A binder for this site must solve two chemical problems at once: covering greasy side chains, and finding hydrogen-bond partners for the polar groups it takes out of water along the way. The target is a TIGR04140 family protein from Thermococcus, possibly a single domain of it, and the binder is an antibody Fv. Every structure and binding outcome here comes from prediction, and none has been measured.

Target sequence: MRKKLITAIPPDEVLKIKEISKAKVEIKIREVGLYFGMPRWMVVIDGSDEEVEKFMGVLMRSRAGG

Starting binder: VH: EVQLVQSGAEVKKPGSSVKVSCKASGGSTSNVAYSWVRQAPGQGLEWMGGILPKVDFANYAQKFQGRVTITADESTSTAYMELSSLRSEDTAVYYCARLSENKKTITLSWGQGTLVTVSS VL: NFMLTQPHSVSESPGKTVTISCTRSSGSFSKFGAYWYQQRPGSAPTTVIYRNDKRASGVPDRFSGSIDSSSNSASLTISGLKTEDEADYYCQSADAFGPYGVFGGGTKLTVL

Backbone model:
Amino acid sequence: MRKKLITAIPPDEVLKIKEISKAKVEIKIREVGLYFGMPRWMVVIDGSDEEVEKFMGVLMRSRAGG
Amino acid sequence: EVQLVQSGAEVKKPGSSVKVSCKASGGSTSNVAYSWVRQAPGQGLEWMGGILPKVDFANYAQKFQGRVTITADESTSTAYMELSSLRSEDTAVYYCARLSENKKTITLSWGQGTLVTVSS
Amino acid sequence: NFMLTQPHSVSESPGKTVTISCTRSSGSFSKFGAYWYQQRPGSAPTTVIYRNDKRASGVPDRFSGSIDSSSNSASLTISGLKTEDEADYYCQSADAFGPYGVFGGGTKLTVL
């Protein structure tokens, strides 16, 4: 599975989320610039369906923070 | 000022799907976001999800994850919301809202609403 | 996930000032922004305040928004109340995945 998302979660926090989730995924991050007053990044997550969902579960719990 | 015109009212049976459109006329072509919001009779506003069309990224409220699909066509300035597996409690007015950003100015406009009635 | 909490109703007399509060459970208004909408009976919502304290086009300057970082709350203040201000008022804020997000439960403003 490959999942693409846009987030204001900075790259170092996204990588910490990968470590916390223990998901076996490949992550590519690039900056997409300011988007409604916040810097945002495109995050591409690639791995098995199970491992991507594992990562996404932890990531989505961080949505209120930032 | 941006004007948002939504598709007309619909009457649907339980278990079916509905797709509501929202066409924008005028406004900035810079950063744009669409948001879909519903309001059941006598209730408050409930956010369903939204989309950043330029980067094709949709995000949904947990309650609607798996039942809602939000898409946009930048060439026609139109956003869509499709809700599947309809139930009677999905009877509501469905609103689109459009945010546009030009430099530091944000314009936020609302559509007129689309009544979706789910009944047998 | 986060929640926005508003009082169910507020009332005040014409010519007076009212403040409607909105408290955010996690994450900050200073980071994600507070938005305020007015909805009159039978009508679509209209935007009053965006990004904490900025008035939408055409909104009278007697409408103002503010945030308090220490309590993580936003406020909509309406001075010189008019009977036409009688409406439901909703706050909204965003999360890390977009400039949009959940709404507060709404506050019914009665102008007596």

Binder residues are marked HC for the heavy chain or LC for the light chain, and are numbered sequentially along each chain rather than by an antibody scheme. Each step edits the baseline, meaning the best design so far.

At the start, HC N31, A33, L99, E101 and I106 gather with LC P99 around target F36. The second HC loop, CDR-H2, lies against the target's strands. LC K31 and F32 cover target M38, while LC A96 and F97 reach target residues 7 to 9 and a helix.

## Step 1: HC 100 and LC 31

What follows from S to G at HC position 100, together with K to V at LC position 31?

Result: The pair is predicted to be strongly deleterious, and the baseline stays. HC S100 in CDR-H3 only grazes target F36, while LC K31 in CDR-L1 rests on target M38. The variant cannot be placed reliably, so its contacts are unknown. Glycine may loosen the loop, or valine may lack lysine's reach, but the two effects cannot be separated.

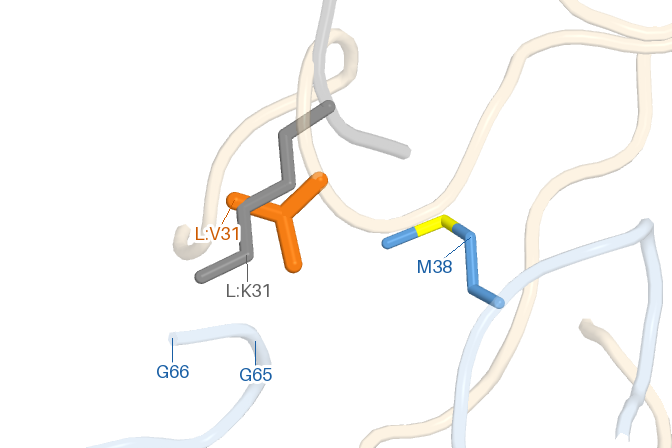
K to V at LC position 31 near target M38, G65 and G66, with the old side chain gray, the new one orange and target residues blue. In every panel, a dashed line is a polar contact in that particular model; the text goes by what most predictions agree on, which may be fewer bonds.

## Step 2: HC 33 and 55

How does the design fare with A to L at HC position 33 and V to D at HC position 55?

Result: It is less likely to bind, by the model, and neither edit is kept. HC A33 in CDR-H1 touches target F36, and HC V55 in CDR-H2 touches target M42. No dependable pose emerges for the variant. Leucine could crowd a small space, and aspartate could put a charge against a nonpolar surface, but both explanations are conjecture.

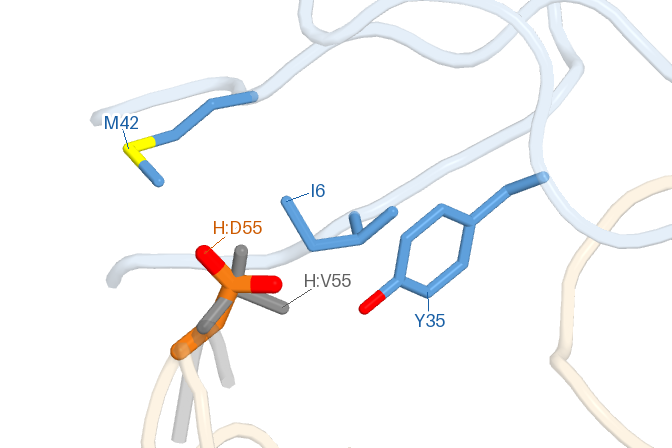
V to D at HC position 55, with the variant laid onto the earlier pose beside target I6, Y35 and M42.

## Step 3: HC 31 and 100

What do N to P at HC position 31 and S to P at HC position 100 do together?

Result: They are predicted to be deleterious and are dropped. HC N31 in CDR-H1 lies against target Y35 and F36, and HC S100 brushes the latter, but neither proline holds a contact. The pose shifts, bringing HC L99 to target Y35, and HC L108 and LC Y35 to target F36. Meanwhile HC L52 leaves target Y35, and HC E101 loses its hydrogen bonds to the backbone of target F36 and G37. Proline's restricted backbone may reshape one or both loops.

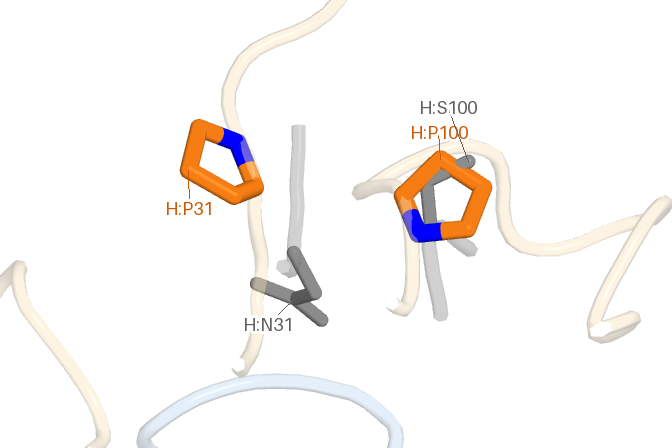
N to P at HC position 31 and S to P at HC position 100, with the old binder laid onto the new pose and no target residue near enough to draw.

## Step 4: LC 94

What is the effect of A to V at LC position 94?

Result: The edit is predicted to be beneficial and enters the baseline. In CDR-L3, LC A94 makes no lasting contact, whereas valine reaches target F36. HC L108 also meets that ring, and HC L99 and E101 settle against target Y35. Valine's extra methyl groups probably fill space beside the phenylalanine, helping the two chains close around it.

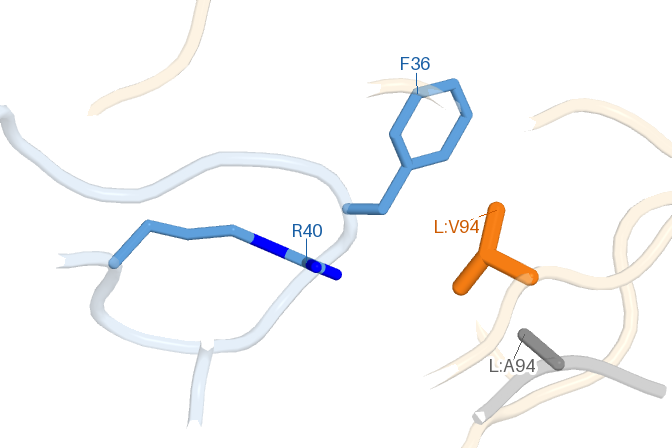
A to V at LC position 94, with target F36 and R40.

## Step 5: HC 53 and LC 96

What comes of P to V at HC position 53 with A to V at LC position 96?

Result: By the model, this design is more likely to bind, so both edits carry forward. HC position 53 in CDR-H2 has no stable target contact before or after. LC V96 keeps alanine's backbone hydrogen bonds to target T7 and A8, adds one to R40, and nestles against A8, I9 and R63. That fuller fit is a plausible cause, although an indirect contribution from the HC edit cannot be excluded.

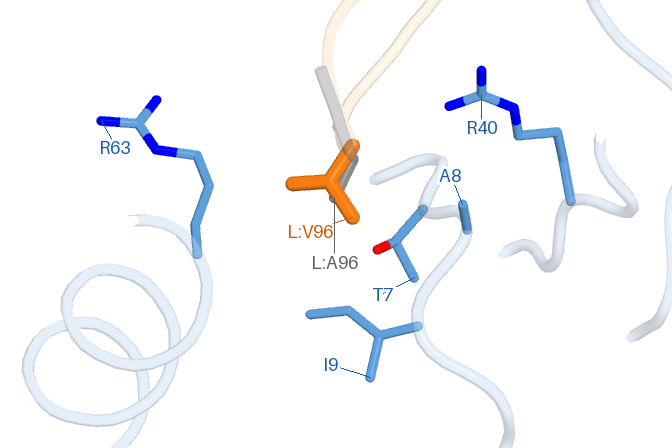
A to V at LC position 96, with target T7, A8, I9, R40 and R63.

## Step 6: HC 101

How does E to L at HC position 101 turn out?

Result: The variant is far less likely to bind, by the model, and is set aside. HC E101 in CDR-H3 lies along target L34, Y35 and F36 and hydrogen-bonds to the backbone of F36 and G37. Leucine touches only target L34, although HC I106 gains contact with target F36. A leucine side chain cannot accept hydrogen bonds, but its shape may also fit poorly, and the lost contacts need not explain the whole drop.

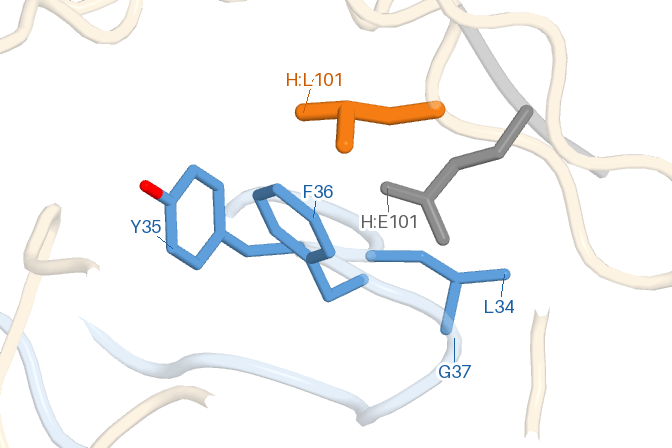
E to L at HC position 101, with target L34, Y35, F36 and G37.

## Step 7: HC 103 and LC 101

What happens with K to P at HC position 103 and G to A at LC position 101?

Result: The combination is predicted to be beneficial and becomes the baseline. HC position 103 skims target L34 with either side chain, and LC position 101 holds no contact in either form. Elsewhere, HC I106 replaces HC L108 against target F36. These contacts do not clearly explain the gain. Both edits restrict backbone freedom, so they may steady CDR-H3 and CDR-L3 in useful shapes.

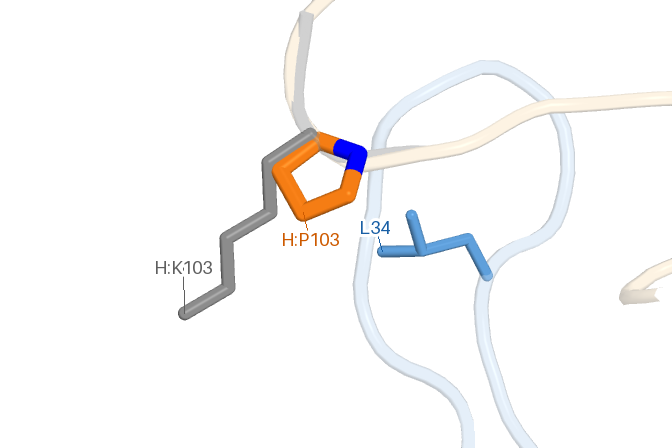
K to P at HC position 103, with target L34.

## Step 8: HC 106

Does I to M at HC position 106 change the prediction?

Result: The edit is predicted to be neutral, so isoleucine stays. Methionine gives up this CDR-H3 position's contact with target F36, while HC N31 picks up target G33. With several other residues around the phenylalanine, this particular contact may be dispensable.

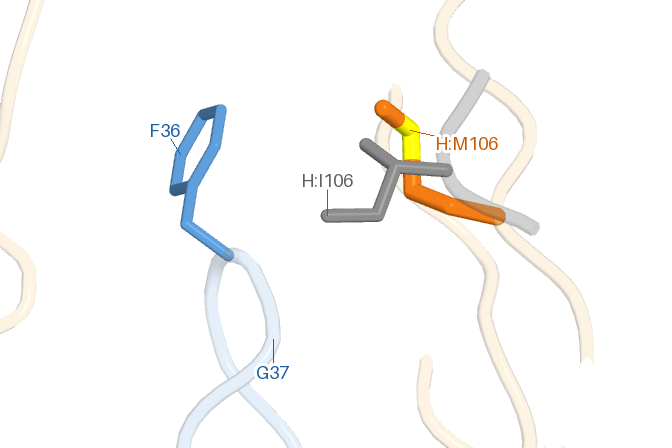
I to M at HC position 106, with target F36 and G37.

## Step 9: LC 92

Where does Q to F at LC position 92 leave the design?

Result: It is about as likely to bind, by the model, and the baseline holds. Both side chains reach target F36 from CDR-L3. In the variant, LC D95 loses its salt bridge to target R63, and LC Y100 loses its backbone hydrogen bond to target Y35. Any advantage of an aromatic neighbor may be offset by these losses along the loop.

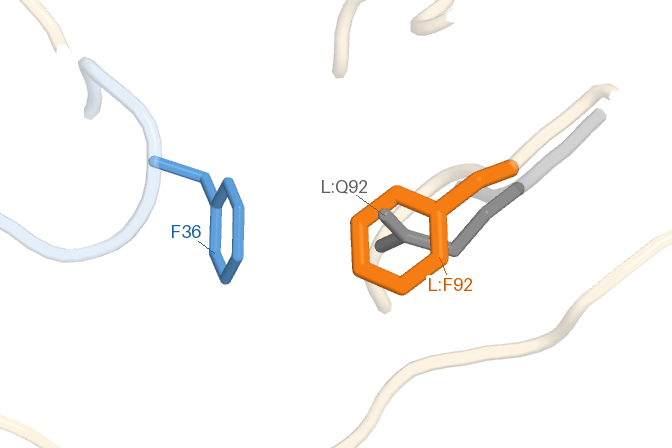
Q to F at LC position 92, with target F36.

## Step 10: HC 31

What does N to S at HC position 31 do?

Result: The swap is predicted to be neutral and is not adopted. In this baseline, HC N31 touches target L34 and hydrogen-bonds to its backbone. Serine does both as well, suggesting that either small polar residue can fill the role.

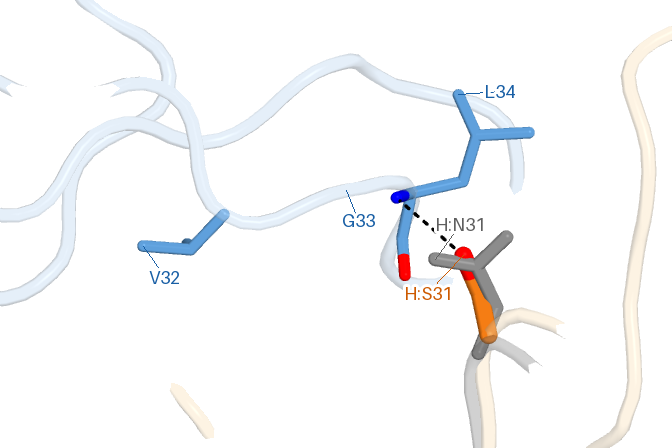
N to S at HC position 31, with target V32, G33 and L34.

## Step 11: HC 101 and 103

How do E to W at HC position 101 and P to I at HC position 103 fare?

Result: Together they are predicted to be deleterious, leaving the baseline unchanged. Tryptophan retains target L34 but loses glutamate's contacts with Y35, F36 and G37. HC I103 lacks even proline's faint touch on target L34, and HC N31 loses its hydrogen bond to that residue. The bulky ring, the loss of proline's restraint, or both could be responsible.

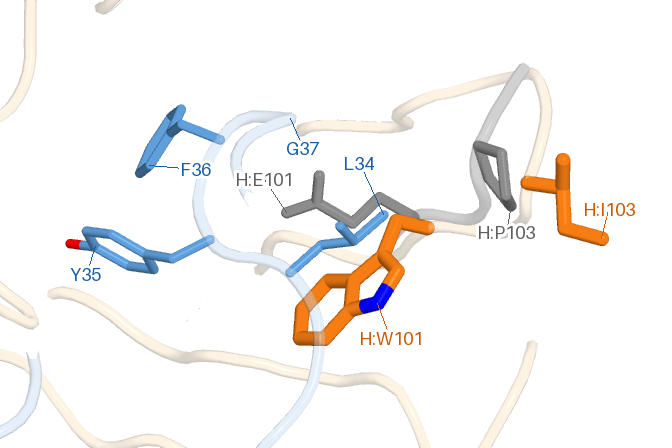
E to W at HC position 101 and P to I at HC position 103, with target L34, Y35, F36 and G37.

## Step 12: HC 99 and 102

What about L to K at HC position 99 with N to F at HC position 102?

Result: By the model, binding is about equally likely, and neither CDR-H3 edit is retained. Lysine preserves leucine's contacts with target Y35 and F36, probably through its hydrocarbon stem, and adds a hydrogen bond to the backbone of L34. HC position 102 only brushes target L34 either way. HC N31 gains target G33 while LC Q92 loses target F36, so gains and losses may cancel.

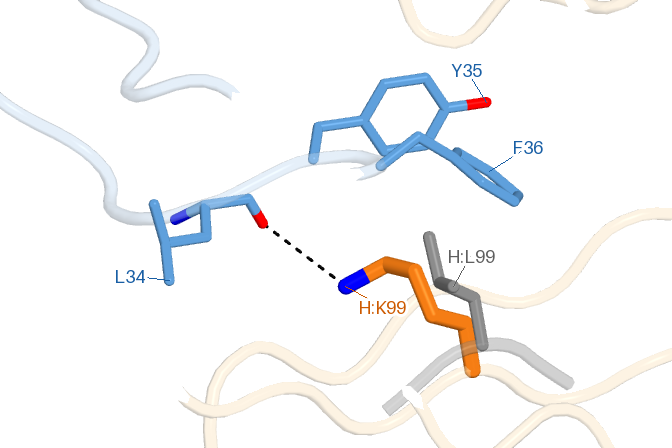
L to K at HC position 99, with target L34, Y35 and F36.

## Step 13: HC 101

What is the outcome of E to V at HC position 101?

Result: This edit is predicted to be neutral, and glutamate remains. Valine touches only target L34, giving up the packing on Y35 and F36 and the hydrogen bonds to F36 and G37. Leucine loses the same contacts in step 6 at a large cost, so those losses cannot explain the difference. Valine's smaller size may matter, as may the step 7 edits now in the baseline.

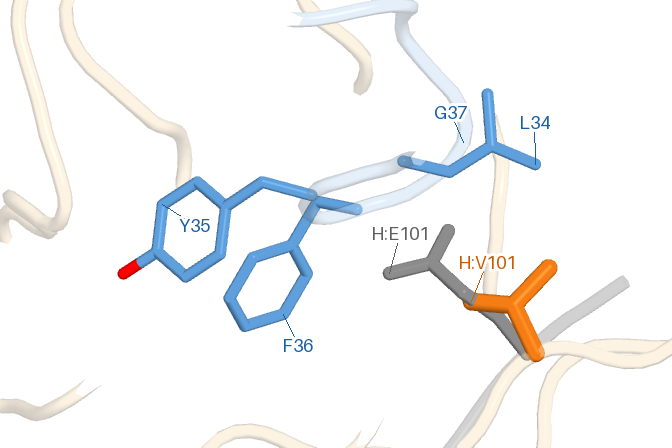
E to V at HC position 101, with target L34, Y35, F36 and G37.

## Step 14: LC 97 and 100

How does the design respond to F to I at LC position 97 and Y to P at LC position 100?

Result: It becomes much less likely to bind, by the model, and both CDR-L3 edits are discarded. LC F97 sits among target L5, T7, I9, L59, M60 and R63, whereas isoleucine only skims the area. LC P100 loses tyrosine's backbone hydrogen bond to target Y35, although LC P99 forms one instead. Isoleucine probably underfills the space between strand and helix, but the proline may share the responsibility.

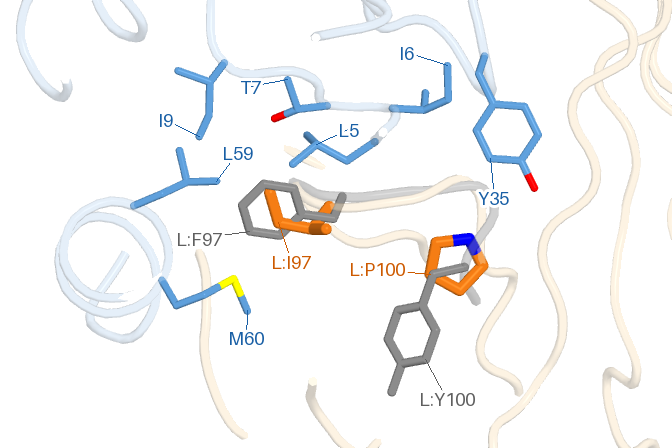
F to I at LC position 97 and Y to P at LC position 100, with target L5, I6, T7, I9, Y35, L59 and M60.

## Step 15: LC 32 and 95

What follows from F to Y at LC position 32 and D to G at LC position 95?

Result: The pair is predicted to be neutral, so the baseline stands. In CDR-L1, tyrosine keeps the contact with target M38 and trades A64 for G66. In CDR-L3, glycine keeps the backbone hydrogen bond to target R40 but loses the salt bridge to R63. That bridge appears dispensable, as step 9 also suggests.

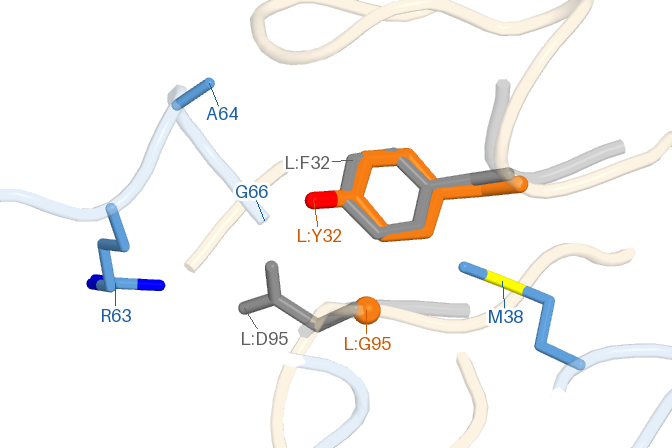
F to Y at LC position 32 and D to G at LC position 95, with target M38, R63, A64 and G66.

## Step 16: LC 51

What is the effect of R to L at LC position 51?

Result: The design is roughly as likely to bind, by the model, and arginine is kept. From CDR-L2, LC R51 grazes target F36, G37 and M38, while leucine grazes only the first two. Such a peripheral position probably depends little on its charge.

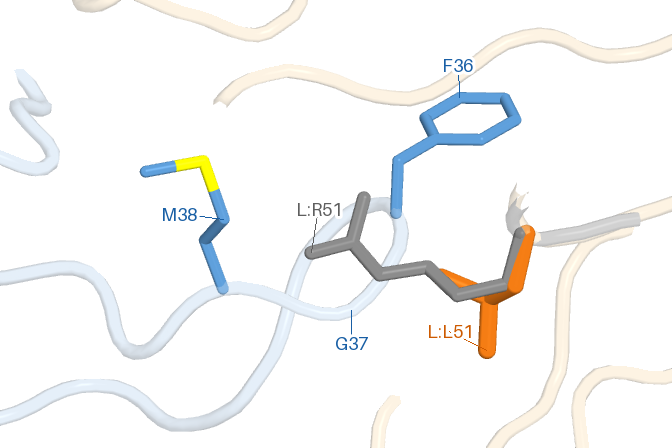
R to L at LC position 51, with target F36, G37 and M38.

## Step 17: LC 98

How does G to D at LC position 98 turn out?

Result: It is predicted to be deleterious, and glycine stays. Both residues form a backbone-to-backbone hydrogen bond with target I6, so the contacts do not account for the decline. CDR-L3 may need a backbone shape that glycine adopts more easily, or a charge may be costly so close to the target's strand.

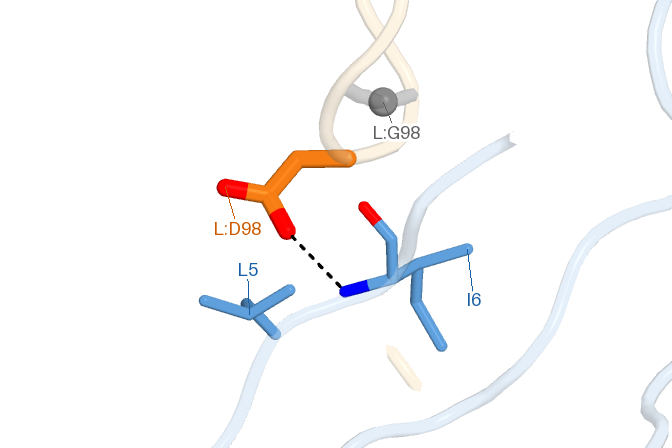
G to D at LC position 98, with target L5 and I6.

## The best design

The baseline reached in step 7 is the best overall and is, by the model, far more likely to bind than the start, with a confidently predicted interface. It carries P to V at HC position 53, K to P at HC position 103, A to V at LC positions 94 and 96, and G to A at LC position 101.

Final binder: VH: EVQLVQSGAEVKKPGSSVKVSCKASGGSTSNVAYSWVRQAPGQGLEWMGGILVKVDFANYAQKFQGRVTITADESTSTAYMELSSLRSEDTAVYYCARLSENPKTITLSWGQGTLVTVSS VL: NFMLTQPHSVSESPGKTVTISCTRSSGSFSKFGAYWYQQRPGSAPTTVIYRNDKRASGVPDRFSGSIDSSSNSASLTISGLKTEDEADYYCQSVDVFGPYAVFGGGTKLTVL

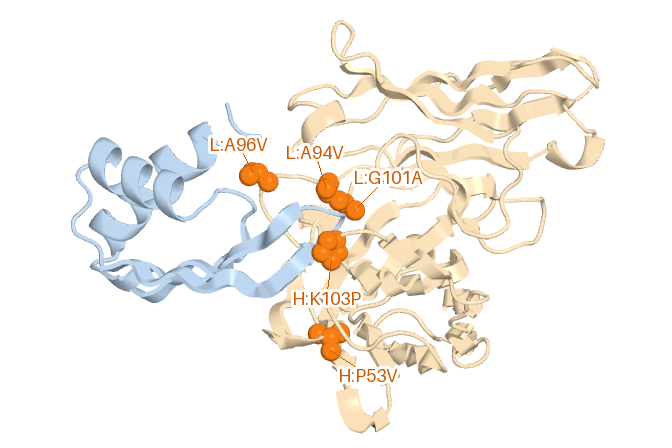
The whole final complex, with the target pale blue, the binder pale orange and side chains that differ from the start as orange spheres.

## What this target wants

The predictions favor a largely nonpolar enclosure for target Y35 and F36, built from both chains. HC A33, L52, L99 and I106 contribute, as do LC V94 and P99. Valine at LC position 94 is the only gain traced to a single edit. Nearby, a small polar residue at HC position 31 hydrogen-bonds to the target backbone. HC E101 does so too, though valine is tolerated in the final design.

They also favor a close fit of CDR-L3 along target residues 5 to 9 and the adjacent helix, with valine at LC position 96, phenylalanine at 97 and glycine at 98. HC V55 and F57 add hydrophobic cover on the strands, and an aromatic residue at LC position 32 covers target M38. HC P103 and LC A101 are favored as a pair, perhaps for loop shape.

The predictions argue against leucine at HC position 101 and aspartate at LC position 98. Other warnings come only from paired edits: glycine or proline at HC 100, proline at HC 31 or LC 100, leucine at HC 33, aspartate at HC 55, tryptophan at HC 101, isoleucine at HC 103 or LC 97, and valine at LC 31. There appears to be more freedom at HC positions 102 and 106 and LC positions 51, 92 and 95, where the substitutions tried leave predicted binding about the same.